Scientist: The target is a response regulatory domain-containing protein from Chitinophaga, and the binder is a nanobody. Every structure and every change in binding discussed here is computed, not measured.

Target sequence: MNRKILLIEDKPGLSETLKSLLELHRYDVITAVNGDEGARLARSHRPDLIISDIYMPVLNGYDMLELFKKDEQLKHIPVIMLSAKTEIDEINLAMKKGAAGYVTKPFLFKNLHAVIRKALKSVPSH

Starting nanobody, numbered sequentially along the chain: EVQLVESGGGVVQPGGSLRLSCVASRITVRDAFIAWYRQTPGNQRDWLATIGPSGYINYADSVKGRFTVSRDNAKNTVYLQMNSLRPEDTALYYCRDLPGDYWGQGTLVTVSS

In silico complex, binder last:
């Protein structure tokens, strides 16, 4: 039984590439293009993990962390942030807001996958 | 049920300004994510900006620098200040409570010479 990942990424090329790579590693992947769609899909599909951009339209990644923290159904789902921002203050803010991990762009898939595996250690299988 | 009422639309010349209001009931705008959208006939609604509980405002690139969102918690109201208006800003303007699907009826802005 595959772990389910919700990928929230508004750039179609990156979204398609990441979905394909994650599926090759035996994850089931659901995609959303913004945090509003992501929140709806998280409620209906109950993913084991969320990977999200920080800077995106409508609801950004920090908005989503805030919404998820207040939602009893969603607050326990680990969220990994993707961002081009490398400054330590940006990383610390994401972690303070409850991110389970932070991966800077550009990244090697193996590095993202290591962060995914670490975050999933605390998530019960089915 | 959540109710949102937009107002402040009207006819304005290019380069002009308008301030739109979104008055909410049954939610507290202080604790909500409120977004502004606009729609032209035959098109999907375009997102313009979102204000969240922290006061941070996320703007669409198309309006950044010309539009400003603000909030008056005592009046339970969110505003959209539109400056340097252009004919392509002509649209029906809506506010929305996120992540739900609660919309107002819209207020019409017409920018014409």
């Amino acid at each position: 039984m595959n772990r389910k990942i919700l990928l929230i990424e508004d750039k179609p090329g990156l979204s398609e590439t990441l979905k394909s790579l994650l599926e090759l590693h035996r994850y089931d992947v659901i995609t959303a293009v913004n945090g509003d769609e992501g929140a709806r899909l998280a409620r209906s599909h109950r993913p084991d993990l969320i990977i999200s951009d920080i800077y995106m339209p409508v609801l950004n990644g920090y908005d989503m962390l805030e919404l998820f923290k207040k939602d009893e159904q969603l607050k326990h789902i680990p969220v990994i942030m993707l961002s081009a921002k490398t400054e330590i203050d940006e990383i610390n803010l994401a972690m303070k807001k409850g991110a389970a991990g932070y991966v800077t762009k550009p990244f090697l898939f193996k590095n993202l996958h290591a962060v995914i595996r670490k975050a999933l250690k605390s998530v019960p299988s089915h | 049920e959540v109710q949102l009422v937009e107002s402040g639309g009207g006819v304005v010349q290019p380069g002009g300004s308008l301030r739109l209001s979104c008055v909410a009931s049954r939610i507290t705008v202080r604790d909500a994510f409120i977004a502004w959208y606009r729609q032209t006939p035959g098109n999907q609604r375009d997102w313009l900006a979102t204000i969240g509980p922290s006061g941070y405002i996320n703007y669409a690139d198309s309006v950044k620098g010309r539009f400003t969102v603000s909030r008056d918690n005592a009046k339970n109201t969110v505003y959209l200040q539109m400056n340097s208006l252009r004919p392509e800003d002509t649209a029906l303007y809506y506010c929305r409570d996120l992540p739900g699907d609660y919309w107002g009826q819209g207020t019409l802005v017409t920018v014409s010479s």

Scientist: The first mutant is p.Asn58Gly/p.Leu98Phe, with one mutation in CDR2 and one in CDR3. How does it compare with the starting design?

Colleague: It is a large predicted loss, so the starting design remains the running best. There, the side chain of Asn58 hydrogen-bonds to the backbone of the target's Met56, while Leu98 packs against the target's Asp36, Val58 and Leu59. The model finds no reliable placement for the mutant, so its new contacts can't be read. Glycine has no side chain to make the Asn58 bond, which may contribute, but the bulkier Phe98 arrives at the same time and the two effects can't be separated.

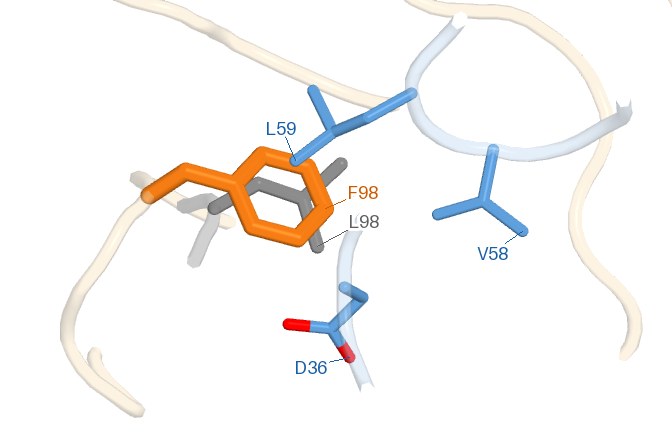
Close-up of p.Leu98Phe, with the old side chain in gray, the new one in orange and the target's Asp36, Val58 and Leu59 in blue. The close-ups each come from a single predicted structure, whose polar contacts are dashed; the text follows the consensus of the predictions, so the two can differ.

Scientist: Next is p.Pro53Tyr/p.Asn58Val, both in CDR2. What does the calculation say?

Colleague: Strongly disfavored; the starting design stands. Its Pro53 packs against the target's Glu66, and Asn58 makes the bond to Met56 already described. Again the mutant has no trustworthy pose. Valine is nonpolar and can't replace the side-chain hydrogen bond of asparagine, a likely part of the problem. What Tyr53 does on its own is left open.

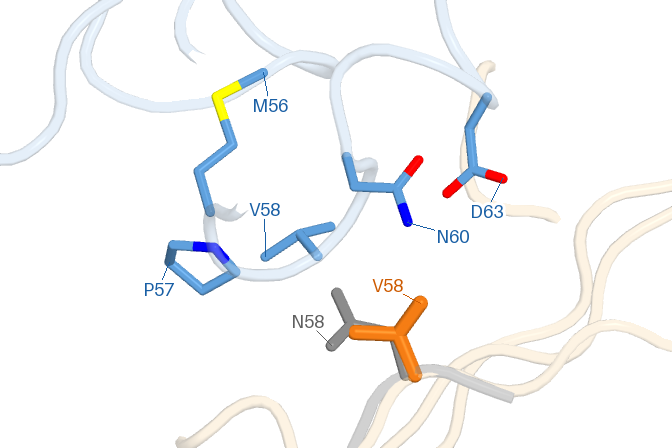
Close-up of p.Asn58Val, the mutant laid onto the earlier design's pose, with the target's Met56, Pro57, Val58, Asn60 and Asp63.

Scientist: Now p.Phe33Val/p.Pro53Phe, which shrinks a CDR1 side chain and puts an aromatic one in CDR2. Where does it land?

Colleague: Predicted binding is improved, and this mutant becomes the running best. Phe33 packs against the target's Leu59, Asp63, Glu66 and Leu67; Val33 keeps all of those except Glu66. Phe53 covers more than the proline did, packing on the target's Asp63, Glu66 and Leu67, and its backbone hydrogen-bonds to Asp63. Nearby, Thr50 picks up packing on the target's Val58, while Leu98 loses its contact with Leu59. The broader contact of Phe53 may help, but the gain belongs to the pair.

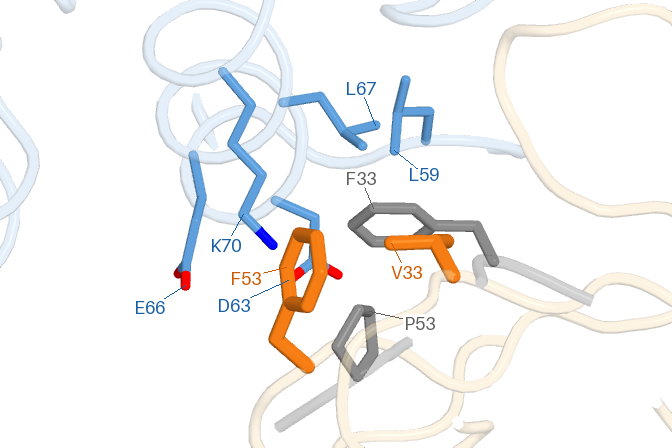
Close-up of p.Phe33Val/p.Pro53Phe with the target's Leu59, Asp63, Glu66, Leu67 and Lys70.

Scientist: On that background comes p.Phe53Pro/p.Pro99Leu. The first mutation restores the original CDR2 residue, and the second is in CDR3. What happens?

Colleague: A large predicted loss, so the running best keeps Phe53 and Pro99. Phe53 has the contacts just described, and Pro99 packs against the target's Ala39 and Leu67. No dependable pose emerges for the mutant, so the contacts don't explain the result. It also isn't clear which mutation is responsible.

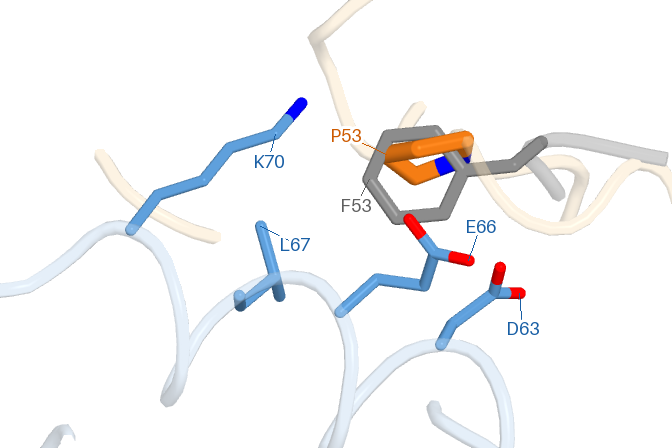
Close-up of p.Phe53Pro with the target's Asp63, Glu66, Leu67 and Lys70.

Scientist: p.Leu98Val/p.Pro99Asn changes two neighbors in CDR3. Better or worse?

Colleague: It ranks worse, though not drastically, and isn't carried forward. In the running best, Leu98 packs on the target's Val58; Val98 keeps that and also touches Asp36. Asn99 gains a hydrogen bond to the target's Arg43 and still packs on Leu67, but the contact with Ala39 goes. Val33 also loses its packing on Leu67. The new polar bond perhaps doesn't repay the lost nonpolar contact.

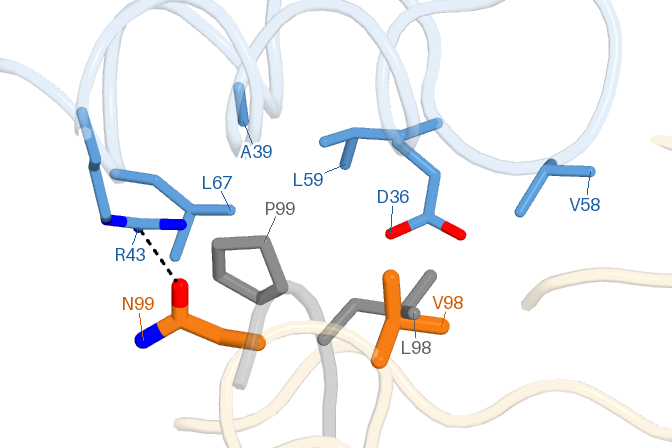
Close-up of p.Leu98Val/p.Pro99Asn with the target's Asp36, Ala39, Arg43, Val58, Leu59 and Leu67.

Scientist: p.Phe53Pro/p.Pro99Gly brings the same CDR2 mutation back, this time with glycine at position 99. How does it fare?

Colleague: This one is favored by the calculation and becomes the running best. At first sight it gives contacts away: Pro53 only grazes the target's Asp63, and Gly99 lies lightly against Arg43 and Leu67. Elsewhere, though, the backbone of Asp31 in CDR1 now hydrogen-bonds to the target's Lys70, and Ser54 in CDR2 bonds to Asp63 through both its backbone and its side chain. These new polar contacts may outweigh the lost packing. The earlier mutant with Pro53 differs only in having Leu99, so on this background glycine is clearly preferred to leucine at 99.

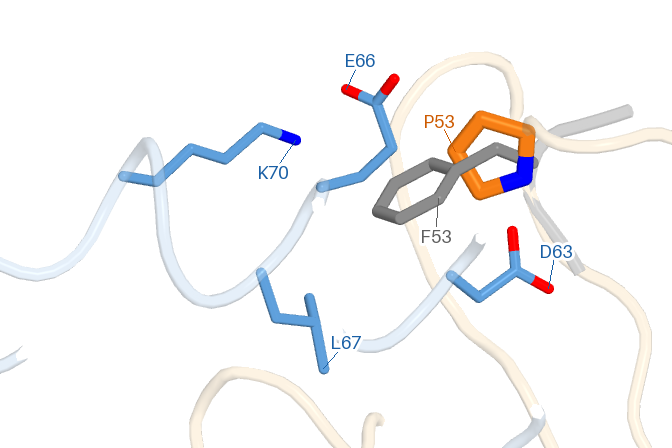
Close-up of p.Phe53Pro with the target's Asp63, Glu66, Leu67 and Lys70.

Scientist: Then p.Ser54Asn/p.Tyr56Val, both in CDR2. What is the prediction?

Colleague: Predicted binding is sharply reduced, and the running best is unchanged. It has Ser54 bonded to the target's Asp63 and Tyr56 packed against the target's Tyr55 and Asn60. The mutant's position on the target is too uncertain to interpret. Valine is smaller than tyrosine and lacks its aromatic ring, so weaker packing is plausible, but the change at Ser54 could matter just as much.

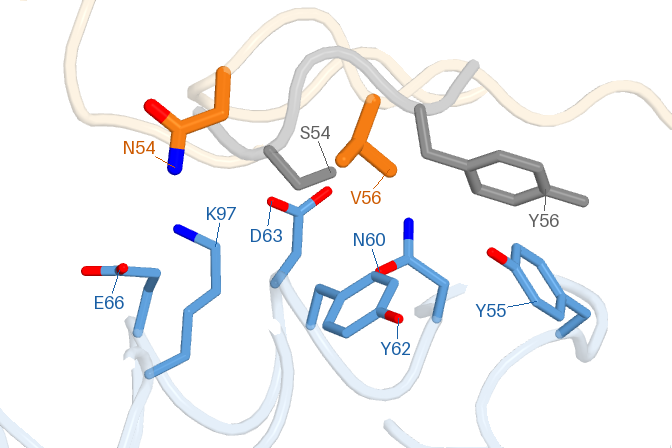
Close-up of p.Ser54Asn/p.Tyr56Val, the mutant laid onto the earlier design's pose, with the target's Tyr55, Asn60, Tyr62, Asp63, Glu66 and Lys97.

Scientist: p.Tyr56Ser/p.Gly99Val pairs a small polar residue in CDR2 with a nonpolar one in CDR3. And here?

Colleague: Much worse in the ranking, so Tyr56 and Gly99 both stay. This time the contacts are readable. Ser56 makes a hydrogen bond to the target's Asp63 but gives up the packing on Tyr55 and Asn60, while Val99 packs on Leu67. Away from the mutations, Asp31 loses its bond to the target's Lys70 and Val33 its packing on Asp63. One new hydrogen bond probably doesn't make up for the lost aromatic surface and these knock-on losses.

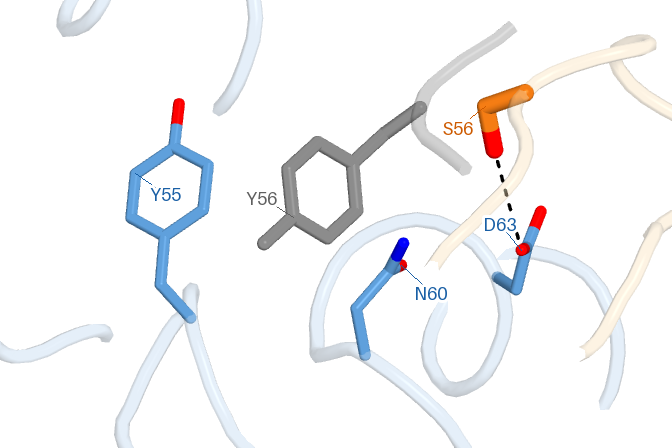
Close-up of p.Tyr56Ser with the target's Tyr55, Asn60 and Asp63.

Scientist: p.Ser54Thr/p.Tyr56Asn returns to the same stretch of CDR2. Does it compete with the running best?

Colleague: No, it is a predicted loss, but a more moderate one. Thr54 keeps both hydrogen bonds to the target's Asp63 and adds packing on Tyr62 and Asp63. Asn56 has only light contact with the target's Asn60, Tyr62 and Asp63. Val33 trades Asp63 for Leu59, and Leu98 loses Val58. Since Thr54 retains what serine does, the loss of the Tyr56 ring is the likelier cause, though the pair doesn't prove it.

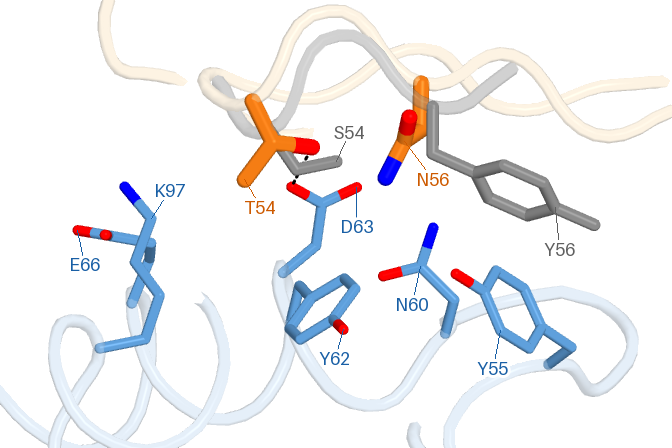
Close-up of p.Ser54Thr/p.Tyr56Asn with the target's Tyr55, Asn60, Tyr62, Asp63, Glu66 and Lys97.

Scientist: What about p.Gly52Asp/p.Leu98Pro, in CDR2 and CDR3?

Colleague: The calculation disfavors it heavily, and it is dropped. Gly52 sits lightly against the target's Asp63, and Leu98 in the running best packs on Asp36, Val58 and Leu59. No pose for the mutant is firm enough to show what replaces these. An acidic residue near the target's acidic Asp63 could be repelled, but the leucine is lost as well.

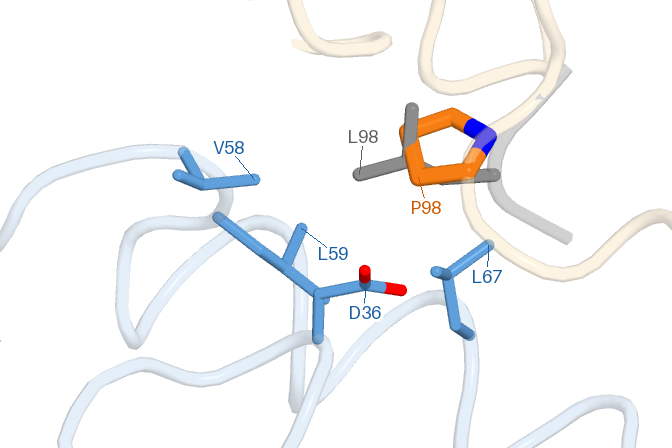
Close-up of p.Leu98Pro, the mutant laid onto the earlier design's pose, with the target's Asp36, Val58, Leu59 and Leu67.

Scientist: p.Gly52Ala/p.Gly55Asn replaces two CDR2 glycines. What is the effect?

Colleague: Another large predicted loss, leaving the running best in place. Gly52 has its light contact with the target's Asp63, and Gly55 has no lasting contact with the target at all. With the mutant's placement unresolved, the contacts offer no explanation. The added side chains may not be tolerated in this loop, but that is only a guess.

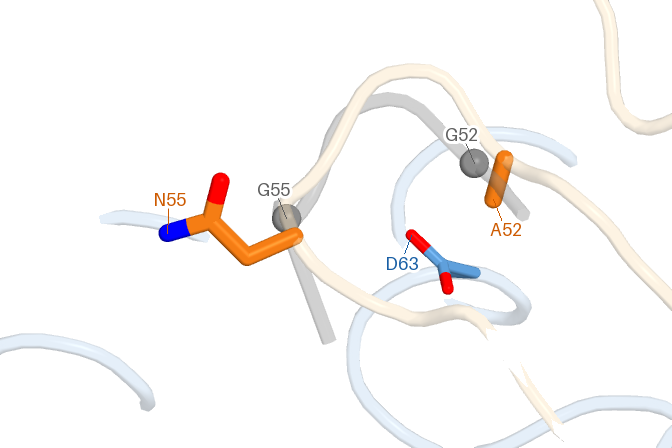
Close-up of p.Gly52Ala/p.Gly55Asn with the target's Asp63.

Scientist: p.Thr50Tyr/p.Leu98Ile puts a large side chain in CDR2 and a near relative of leucine in CDR3. How does it rank?

Colleague: Far below the running best, which is kept. There the side chain of Thr50 hydrogen-bonds to the backbone of the target's Val58, beside the packing of Leu98. The modelled complex is too uncertain to show either new residue at work. Tyrosine is much larger than threonine and may not fit, whereas isoleucine is a milder change; still, neither is tested alone.

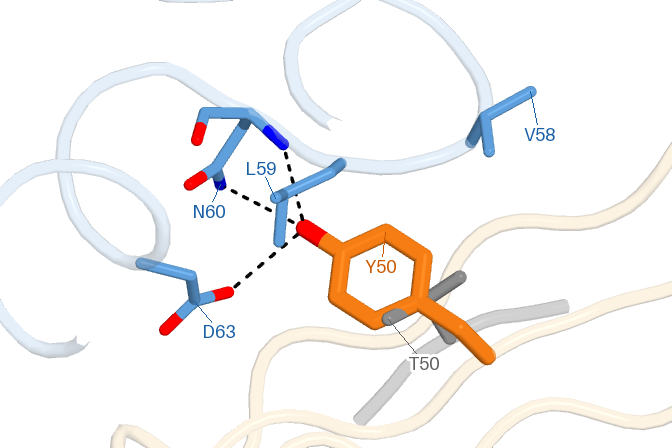
Close-up of p.Thr50Tyr with the target's Val58, Leu59, Asn60 and Asp63.

Scientist: Next, p.Tyr56Gly/p.Arg96Tyr, the second mutation being in CDR3. What does that do?

Colleague: It costs a great deal of predicted binding and isn't adopted. Arg96 forms a salt bridge with the target's Asp36; Tyr96 merely brushes that residue. Gly56 leaves only faint contact with the target's Asn60 and Asp63. Val33 gains Leu59, while Leu98 loses Val58. Tyrosine carries no positive charge to pair with Asp36, so losing the salt bridge probably hurts, alongside the lost packing at 56.

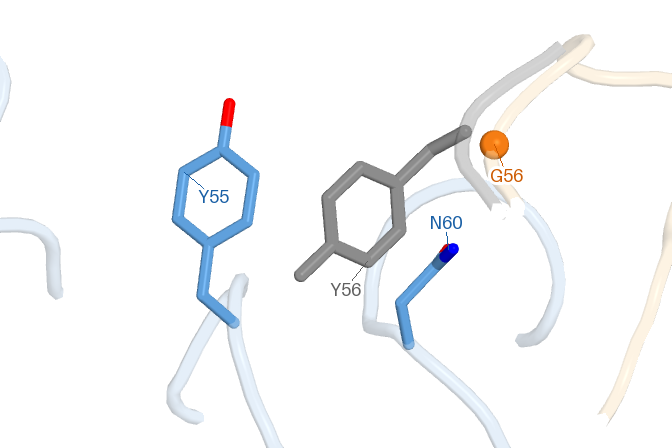
Close-up of p.Tyr56Gly with the target's Tyr55 and Asn60.

Scientist: p.Thr50Ser/p.Arg96Asn makes a small change in CDR2 and removes a charge in CDR3. And the result?

Colleague: A steep predicted loss; Thr50 and Arg96 remain. They contribute the hydrogen bond to the backbone of the target's Val58 and the salt bridge to Asp36. The mutant can't be placed with confidence. Serine keeps a hydroxyl group, but asparagine is uncharged, so the missing salt bridge is the more plausible culprit, without being proven.

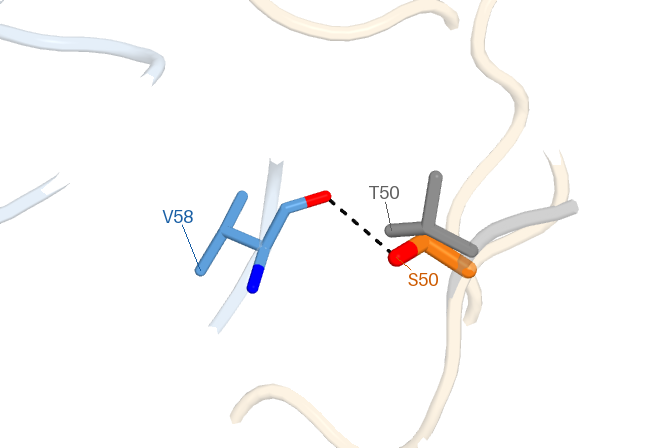
Close-up of p.Thr50Ser with the target's Val58.

Scientist: And p.Tyr56Gln/p.Arg96Ile?

Colleague: Predicted binding falls far below the running best, which carries on unchanged. The mutations remove the Tyr56 ring that packs on the target's Tyr55 and Asn60, and the Arg96 charge that pairs with Asp36. The model gives no clear view of what Gln56 and Ile96 do instead. Isoleucine can't form a salt bridge, which fits the result, but the share of each mutation is unknown.

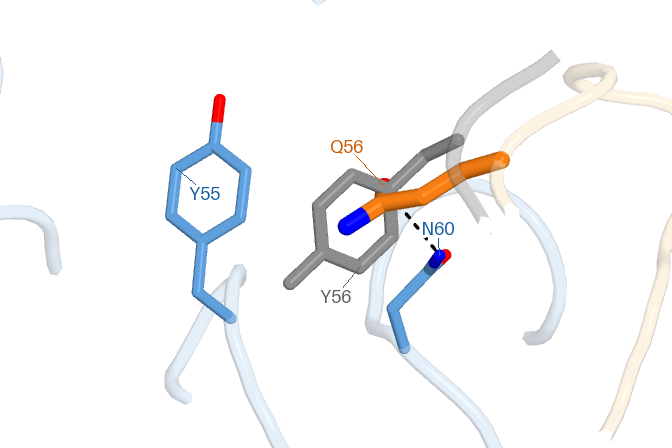
Close-up of p.Tyr56Gln with the target's Tyr55 and Asn60.

Scientist: p.Gly52Asp/p.Arg96Gln combines a CDR2 mutation seen earlier with another uncharged residue at 96. Where does it end up?

Colleague: Ranked much worse, and not kept. Here the nanobody is modelled in a different pose: Asp52 hydrogen-bonds to the target's His25 and Gln96 to Thr17, instead of Gly52 lying near Asp63 and Arg96 pairing with Asp36. Glutamine is polar but uncharged, so losing the salt bridge may help undo the original arrangement.

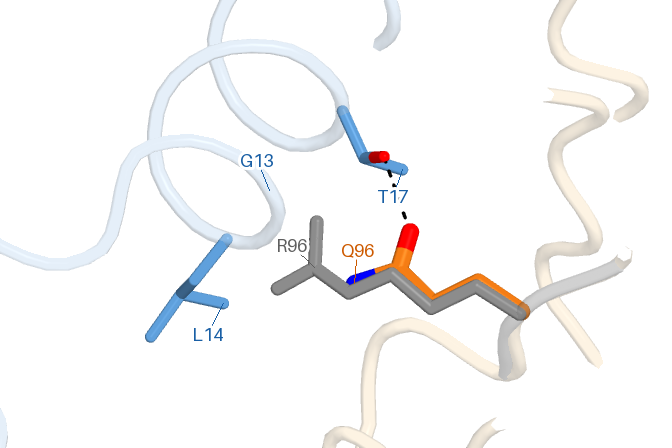
Close-up of p.Arg96Gln, the old binder laid onto the new pose, with the target's Gly13, Leu14 and Thr17.

Scientist: So which design finishes as the overall best?

Colleague: The p.Phe53Pro/p.Pro99Gly mutant. Since position 53 is back to proline, it differs from the starting design only by p.Phe33Val/p.Pro99Gly. It is predicted to bind far better than the start, and its modelled interface is confident.

Final design: EVQLVESGGGVVQPGGSLRLSCVASRITVRDAVIAWYRQTPGNQRDWLATIGPSGYINYADSVKGRFTVSRDNAKNTVYLQMNSLRPEDTALYYCRDLGGDYWGQGTLVTVSS

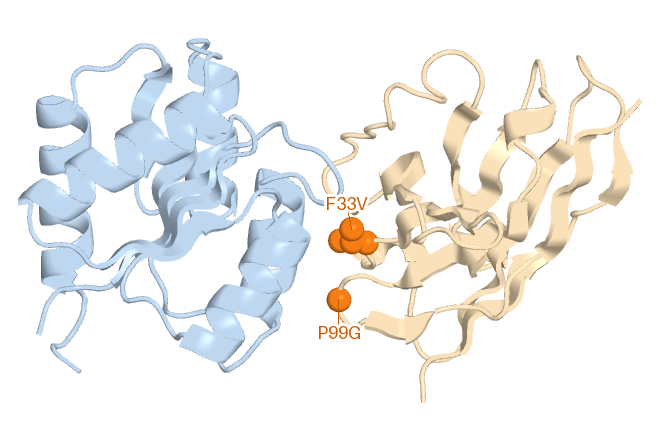
The whole final complex, with the target in pale blue, the binder in pale orange and the side chains that differ from the start as orange spheres.

Scientist: What, then, does this target want from a binder?

Colleague: The predictions favor a positive charge facing the target's Asp36. Arg96 supplies it, and all four uncharged replacements rank far worse, though always alongside a second mutation. Next to it, Leu98 suits the nonpolar patch of Val58 and Leu59; phenylalanine, valine, isoleucine and proline all appear only in losing pairs.

In CDR2, position 56 wants a large aromatic side chain against the target's Tyr55 and Asn60. Five smaller or non-aromatic replacements of Tyr56 all lose, even when serine gains a hydrogen bond. Thr50 and Asn58 are best kept for their side-chain bonds to the target's backbone, and a small hydroxyl residue at 54 suits Asp63. Trp47, in the framework, packs on the target's Pro57 and Val58 but is never varied.

The predictions also favor restraint: a compact valine at 33, and glycine at 99 rather than leucine. Gly52 and Gly55 are safest left alone, and an acidic residue at 52 looks especially doubtful beside Asp63. Most of these mutations were tried in pairs, so apart from the comparison at 99, these are well-supported leanings rather than isolated effects.